Designing a minibinder for ferredoxin:thioredoxin reductase

A tryptophan near the start of the chain marks this site on ferredoxin:thioredoxin reductase, on a helix rich in arginine, lysine and asparagine. All structures and outcomes described here are computed, not measured.

Target sequence: MSWYERLKKNAEKNAEKNHMSLCPDSEQLDSLIKGLVENRERYGYPSCPCRVSSGILENDKDIICPCDYRTPDVEEYGMCYCALYVHKDVHEGKSPLEPIPERRPYEKQLGSLGFE

Starting binder, 68 residues: QHLSAEQKKYAKAAMKIYAENVEEDKKHPNFNRIELRSAQQLMDKYGVSKKDANEIIEYVDDEWDAQQ

Predicted structure:
Amino acid sequence: MSWYERLKKNAEKNAEKNHMSLCPDSEQLDSLIKGLVENRERYGYPSCPCRVSSGILENDKDIICPCDYRTPDVEEYGMCYCALYVHKDVHEGKSPLEPIPERRPYEKQLGSLGFE
Amino acid sequence: QHLSAEQKKYAKAAMKIYAENVEEDKKHPNFNRIELRSAQQLMDKYGVSKKDANEIIEYVDDEWDAQQ
């Protein structure tokens, strides 16, 4: 099983357990899973494809997909920050229309930018 | 499922480690993070290589999924 297949399986498994759906746009879903594969290859862990990873596992545990912010963002905005996970009601082919605000604490964002 | 005979020695212990990590995250299980943590714990406790730990934990994740 390739890492694309494994990471997609883990996303499907997690969406089901949390009563969510994955991004209904198949091209966007494909791109997001490829982004997770790329981050795993580069850093050794599948960090959020829409955030900058620090490259330090201990600093990025909160953004290993599904990130710590996914559930409250789906509840409040209908999608997580990268839009990989969406509210069940969005499942019927509607893509998220607007980006959502960053819930990740500013201090952790600075760490991902290399602090300099 | 193609663990070597050497890797199979750790499969039962690895399943226990994996299950404990799933239980610890039960509200919001992050299976990618659980796999990483479980592989590290297998390396730390049994001294297996990173390659072996990853292969053993991939096998265990597949077995856990089959149980649903």
């Amino acid at each position: 099983m390739s890492w694309y297949e494994r990471l997609k399986k883990n996303a499907e498994k997690n969406a089901e357990k949390n009563h969510m759906s994955l991004c209904p746009d198949s091209e966007q879903l494909d791109s997001l899973i490829k982004g997770l594969v790329e981050n795993r290859e580069r850093y050794g862990y599948p960090s959020c494809p829409c955030r900058v990873s620090s490259g330090i596992l201990e600093n990025d545990k909160d953004i290993i997909c599904p990130c710590d912010y996914r559930t409250p963002d789906v509840e409040e905005y209908g999608m997580c920050y990268c839009a990989l996970y969406v509210h069940k009601d969005v499942h019927e082919g509607k893509s998220p229309l607007e980006p959502i605000p960053e819930r990740r604490p500013y201090e952790k964002q600075l760490g991902s930018l290399g602090f300099e | 499922q193609h663990l070597s005979a050497e890797q199979k020695k750790y499969a039962k212990a690895a399943m226990k480690i994996y299950a404990e990590n799933v239980e610890e995250d039960k509200k919001h299980p992050n299976f990618n993070r659980i796999e990483l943590r479980s592989a590290q714990q297998l390396m730390d406790k049994y001294g297996v290589s990173k390659k072996d730990a990853n292969e053993i934990i991939e096998y265990v994740d597949d077995e856990w999924d089959a149980q649903q």

Problem 1. Binder Leu36, in helix 2, rests against target Tyr45. What does Leu36→Asn do?

Solution. The variant ranks lower and cannot be placed reliably on the target. A polar amide probably suits the aromatic ring less well, and leucine stays.

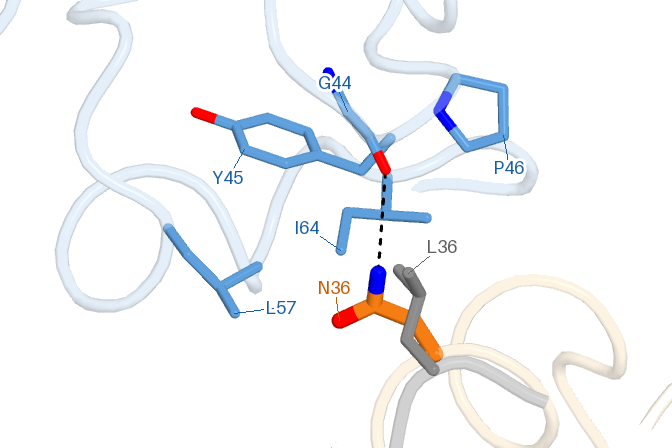
Leu36→Asn near target Tyr45 and Ile64, with the old side chain gray, the new one orange and target residues blue. The close-ups each come from a single predicted structure, whose polar contacts are dashed; a bond that most other predictions lack is treated as absent in the text.

Problem 2. Glu58, in binder helix 3, lies against target Trp3 and Arg6. How does Glu58→Lys fare?

Solution. Predicted affinity is about level, so glutamate stays. Lysine still touches target Arg6 despite their like charges, suggesting that an acid is not essential here.

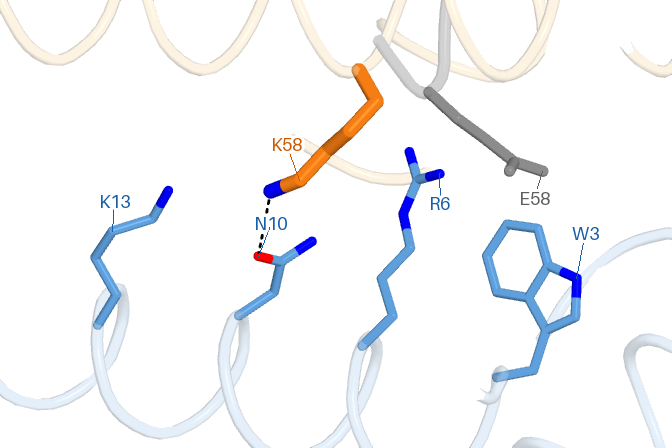
Glu58→Lys beside target Trp3 and Arg6.

Problem 3. In binder helix 1, Tyr18 grazes target Lys13, and His28 grazes target Asn18 and Thr71. The binder's loop residue Pro29 has a backbone hydrogen bond with target Asn14, and its Glu35 bonds to target Asn10. What follows from Tyr18→Pro + His28→Arg + Pro29→Val + Glu35→Asp?

Solution. Predicted affinity falls sharply, and the set is dropped. No dependable binding arrangement emerges. Proline may disrupt helix 1, but no mutation is tested separately.

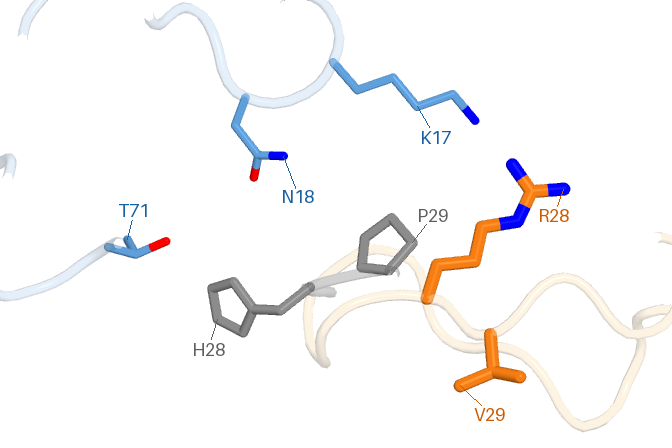
His28→Arg + Pro29→Val, overlaid on the earlier pose, near target Lys17, Asn18 and Thr71.

Problem 4. Binder His28, at the end of helix 1, only brushes target Asn18 and Thr71. What about His28→Asp?

Solution. It is predicted to bind better and becomes the best design so far. Aspartate forms a salt bridge with target Arg70, which apparently outweighs polar contacts lost elsewhere.

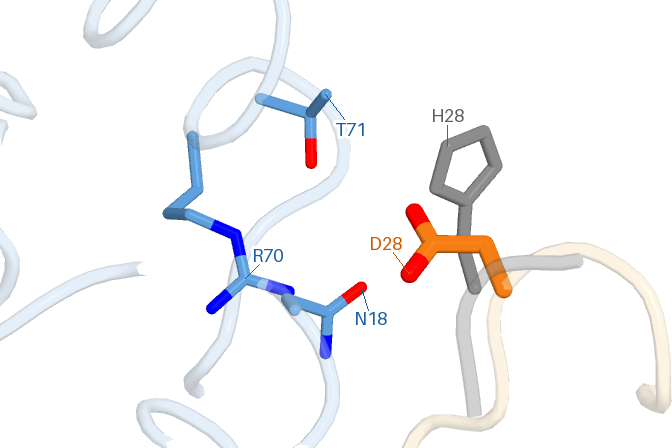
His28→Asp with target Asn18, Arg70 and Thr71.

Problem 5. Binder Phe31, in helix 2, now lightly touches target Asn14. How does Phe31→Arg compare?

Solution. It ranks lower and is discarded. Arginine hydrogen-bonds to target Asn10 but brings positive charge close to target Lys13, a likely source of repulsion.

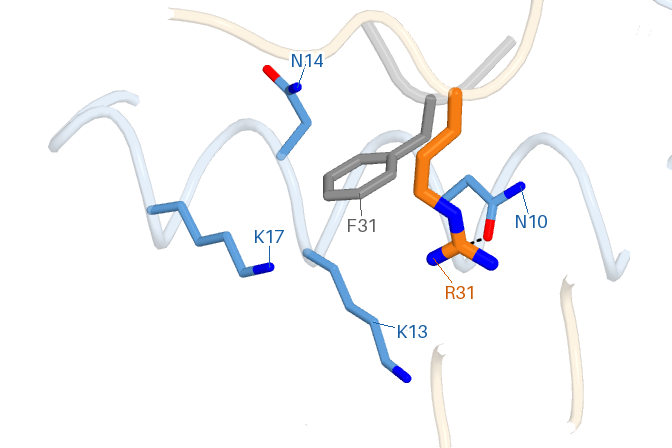
Phe31→Arg among target Asn10, Lys13 and Asn14.

Problem 6. Binder Asn30 bonds to the target backbone at Ile64 and Pro66. Binder Arg33 bonds to it at Lys61 and pairs with target Asp68, while the binder's Phe31 and Leu36 make only glancing contacts. What does Asn30→Gln + Phe31→Trp + Arg33→Ile + Leu36→Tyr do?

Solution. The variant ranks far lower, has no trustworthy placement and is set aside. Isoleucine cannot make arginine's salt bridge, though any of these mutations could contribute.

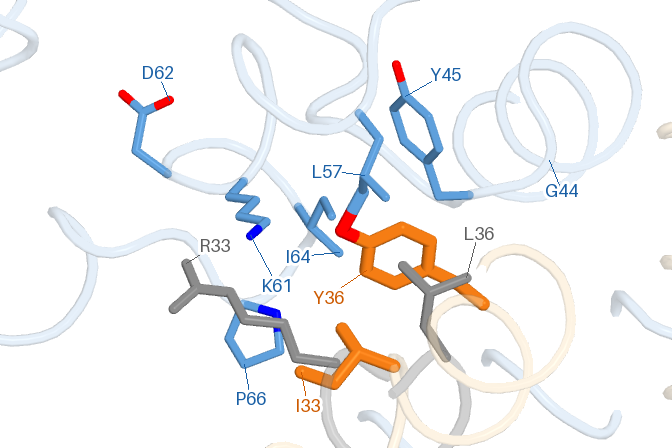
Leu36→Tyr + Arg33→Ile near target Tyr45, Lys61 and Ile64.

Problem 7. Lys27, in binder helix 1, has no lasting target contact. What happens with Lys27→Asp?

Solution. Predicted affinity rises, and the mutation is kept. Aspartate merely skims target Asn18, but binder Glu35 and Asp65 regain their links to target Asn10 and Lys9, respectively. A more negative binder may suit this basic surface.

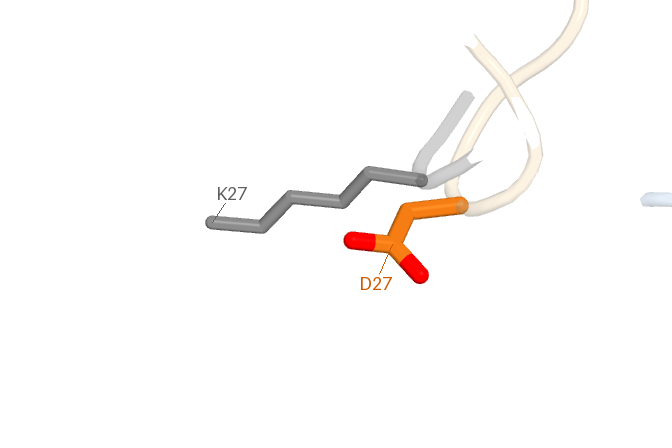
Lys27→Asp, with no target residue close enough to draw.

Problem 8. Binder Asp61, in helix 3, forms salt bridges with target Arg6 and Lys13. How does Asp61→Glu fare?

Solution. The ranking hardly moves, so aspartate remains. The longer acid pairs only with target Arg6, suggesting that the other bridge is dispensable.

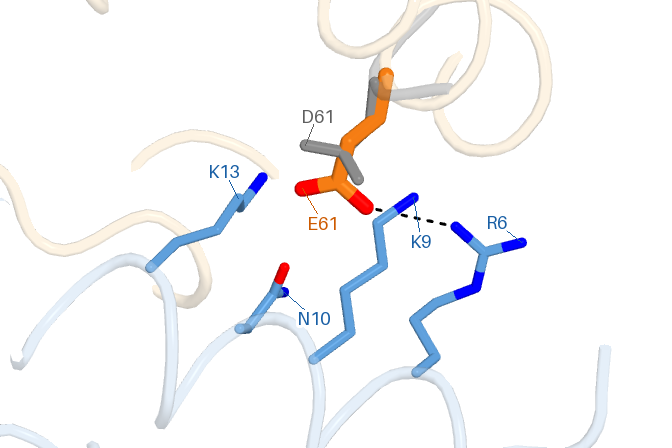
Asp61→Glu beside target Arg6 and Lys13.

Problem 9. Binder Phe31 now leans on target Lys13 and has a backbone hydrogen bond with target Asn14. What does Phe31→Trp bring?

Solution. The variant is predicted to bind worse and is not kept. Tryptophan lies against target Asn10 and Lys13, but the backbone bond is gone, perhaps because the larger ring shifts the chain.

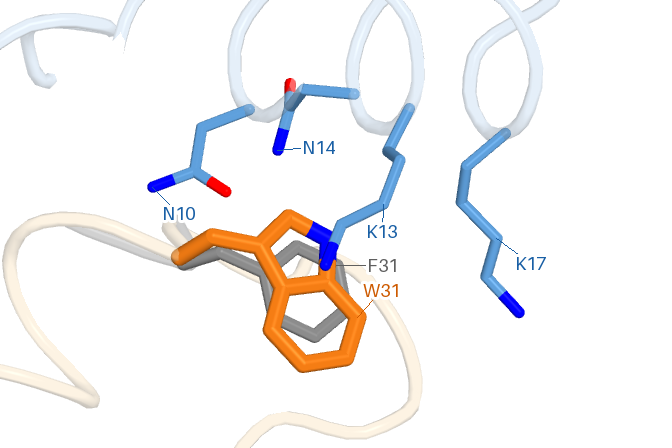
Phe31→Trp with target Asn10, Lys13 and Asn14.

Problem 10. Binder Asp28 hydrogen-bonds to target Asn18 and pairs with target Arg70. What does Asp28→His do now?

Solution. Predicted affinity falls, so aspartate stays. Histidine loses both interactions and only brushes the surface, supporting the reading of step 4.

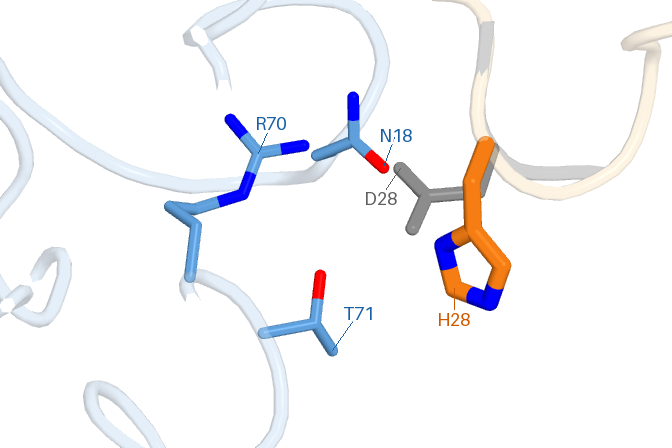
Asp28→His near target Asn18, Arg70 and Thr71.

Problem 11. Binder Asn32 touches target Pro46 and bonds to the target's Asn10 and Cys65 backbone. Binder Leu36 covers target Tyr45 and Ile64, while binder Glu58 and Asp61 both meet target Arg6. What comes of Asn32→Val + Leu36→Met + Glu58→Asp + Asp61→Glu?

Solution. This set ranks far lower and is dropped, with its position on the target uncertain. Asp61→Glu alone is neutral in step 8, which points toward the others or their combination. Valine's lack of side-chain hydrogen bonds is one plausible cause.

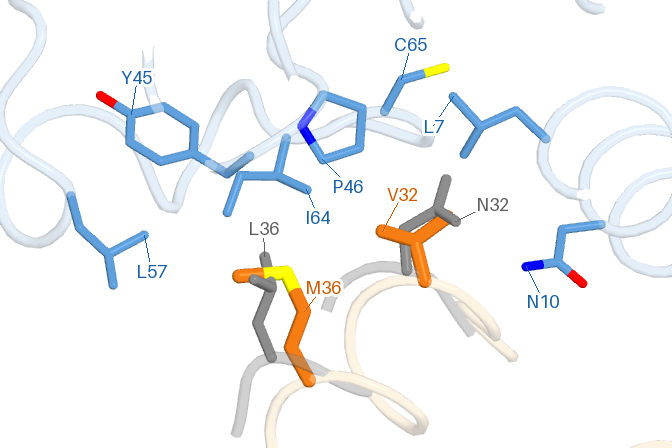
Asn32→Val + Leu36→Met near target Asn10, Tyr45, Pro46 and Cys65.

Problem 12. Binder Lys26 makes no stable contact, and binder Pro29 rests on target Lys17. Binder Phe31 meets target Lys13 and Asn14, and binder Asp61 bridges target Arg6 and Lys13. How does Lys26→Glu + Pro29→Leu + Phe31→Leu + Asp61→Gln compare?

Solution. It is predicted to bind far better and becomes the best design so far. Glu26 makes a backbone hydrogen bond with target Lys17, while Leu29 lies along that lysine and makes one with target Asn14. Leu31 fits against target Asn10 and Lys13, and Gln61 bonds to target Arg6 and Asn10. Binder Asp28 also gains backbone bonds with target Asn14 and Asn18. The loop region seems to sit better on the target helix, but no single mutation can be credited.

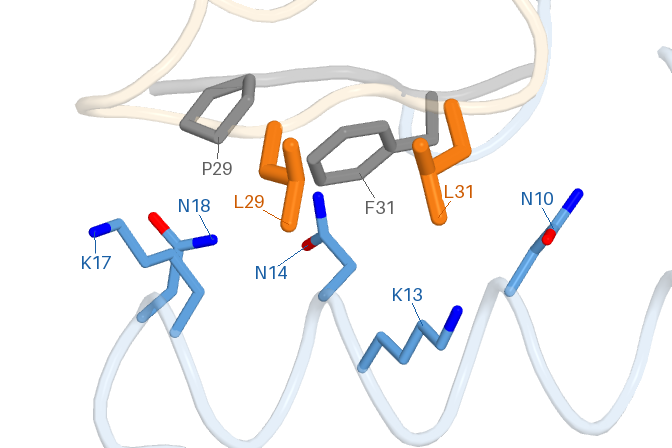
Phe31→Leu + Pro29→Leu along target Asn10, Lys13, Asn14 and Lys17.

Problem 13. Binder Ala19 and Lys45, in helices 1 and 2, have no regular target partners. What does Ala19→Leu + Lys45→Glu do?

Solution. Predicted binding is essentially unchanged, and neither is kept. The likely reason is that the new residues do not engage the target either.

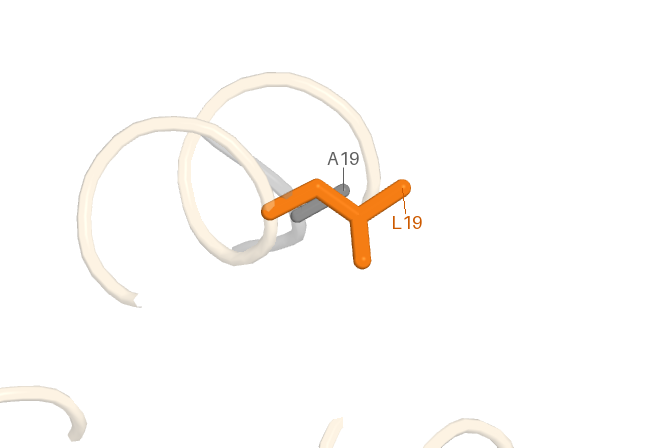
Ala19→Leu, with no target residue near enough to show.

Problem 14. In binder helix 2, Glu35 hydrogen-bonds to target Asn10, while Gln41 has no persistent contact. What about Glu35→Met + Gln41→Lys?

Solution. The pair ranks higher and is carried forward. Methionine settles against target Trp3 and Arg6, and binder Glu58 gains a hydrogen bond to that tryptophan. Lys41 finds no partner, so methionine's nonpolar packing is the likelier cause, although it is not tested alone.

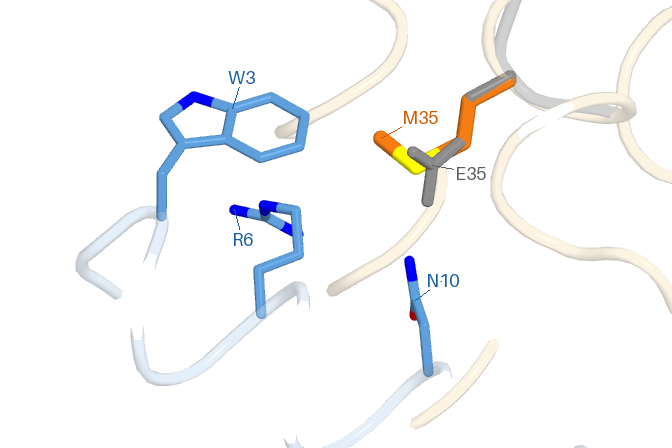
Glu35→Met beside target Trp3, Arg6 and Asn10.

Problem 15. Binder Glu58 now touches target Trp3 and Arg6, hydrogen-bonds to the former and pairs with target Arg40. How does Glu58→Val fare?

Solution. It ranks about the same, and glutamate is retained. Valine keeps the packing without the polar bonds, so those bonds may add little overall.

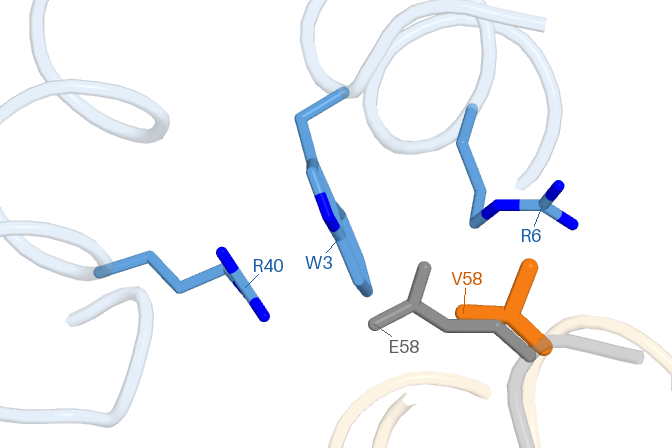
Glu58→Val with target Trp3, Arg6 and Arg40.

Problem 16. With binder Glu58 still among target Trp3, Arg6 and Arg40, what does Glu58→Trp do?

Solution. Predicted affinity falls steeply, and the mutation is rejected. The new ring contacts target Trp3, Arg6 and Asn10, while binder Met35 loses its packing. The bulky ring probably crowds methionine out.

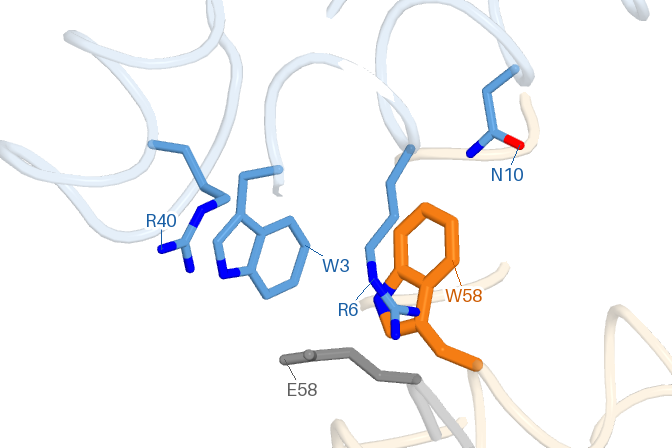
Glu58→Trp among target Trp3, Arg6, Asn10 and Arg40.

Problem 17. Binder Asn21 has no consistent contact, whereas binder Asp28 bonds to target Asn14 and Asn18 and pairs with target Arg70. What follows from Asn21→Thr + Asp28→Asn?

Solution. The variant is predicted to bind worse and is dropped. Asn28 trades the salt bridge for a hydrogen bond and releases target Asn18. Lost charge is the probable cause, consistent with step 10, though Thr21 may contribute.

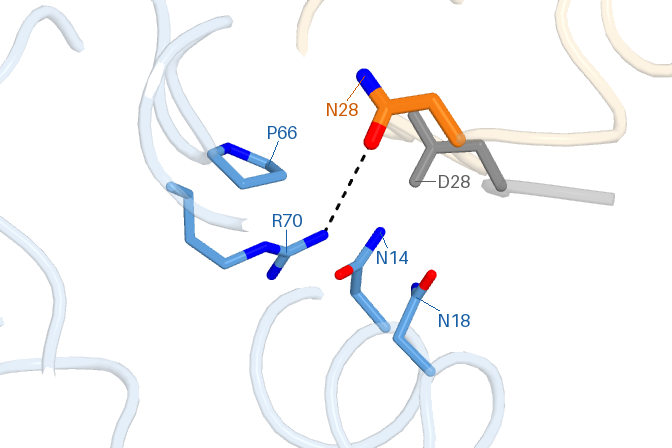
Asp28→Asn near target Asn14, Asn18 and Arg70.

Problem 18. Binder Glu58 sits against target Trp3 and Arg6 and pairs with target Arg40. How does Glu58→Arg compare?

Solution. It ranks far lower, so glutamate stays. Arginine keeps the packing but loses the polar bonds and puts like charge beside target Arg6. Charge alone is an incomplete explanation, since lysine is tolerated in step 2. Arginine's bulk, or the changed surroundings that now include binder Met35, may matter too.

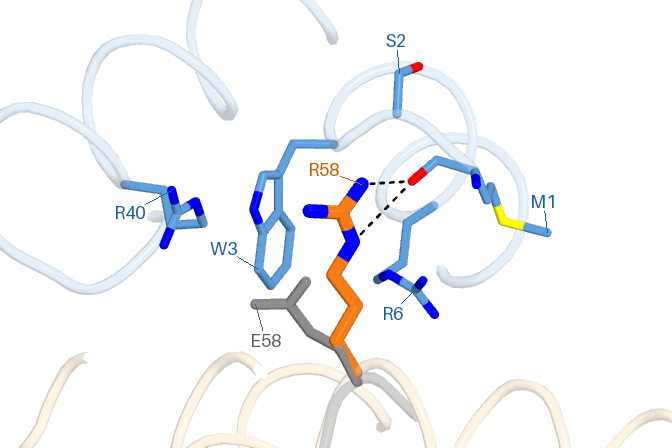
Glu58→Arg beside target Trp3, Arg6 and Arg40.

The best design overall comes from step 14 and is predicted to bind far better than the start. It carries Lys26→Glu + Lys27→Asp + His28→Asp + Pro29→Leu + Phe31→Leu + Glu35→Met + Gln41→Lys + Asp61→Gln.

Final sequence: QHLSAEQKKYAKAAMKIYAENVEEDEDDLNLNRIMLRSAQKLMDKYGVSKKDANEIIEYVQDEWDAQQ

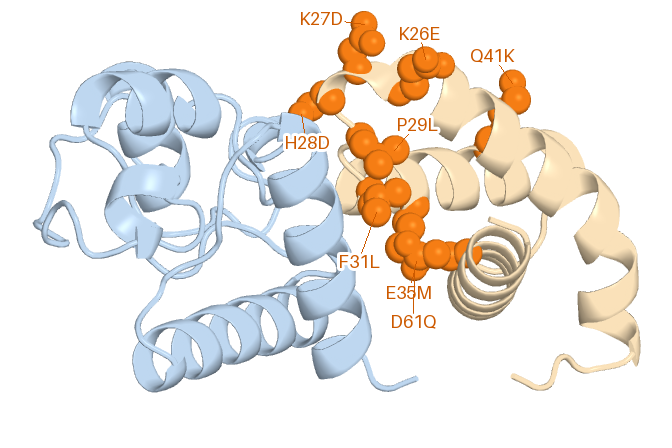
The final complex, with the target pale blue, the binder pale orange and side chains that differ from the start as orange spheres.

The predictions favor an acidic end to binder helix 1, with aspartate at 27 and another at 28 facing target Arg70. They also favor medium-sized nonpolar side chains: Leu36 on target Tyr45 and Ile64 and, on the evidence of combined mutations, Leu29 and Leu31 along the target's lysines and Met35 on target Trp3. Binder Asn30, Asn32 and Arg33 hydrogen-bond to the target's loop backbone and seem worth preserving, though they are changed only in groups. In helix 3, Gln61, Asp62 and Asp65 supply polar partners for target Arg6, Asn10 and Lys13, and position 58 accepts glutamate or valine. The predictions disfavor tryptophan or arginine at binder positions 31 and 58, asparagine at 36, and loss of the negative charge at 28.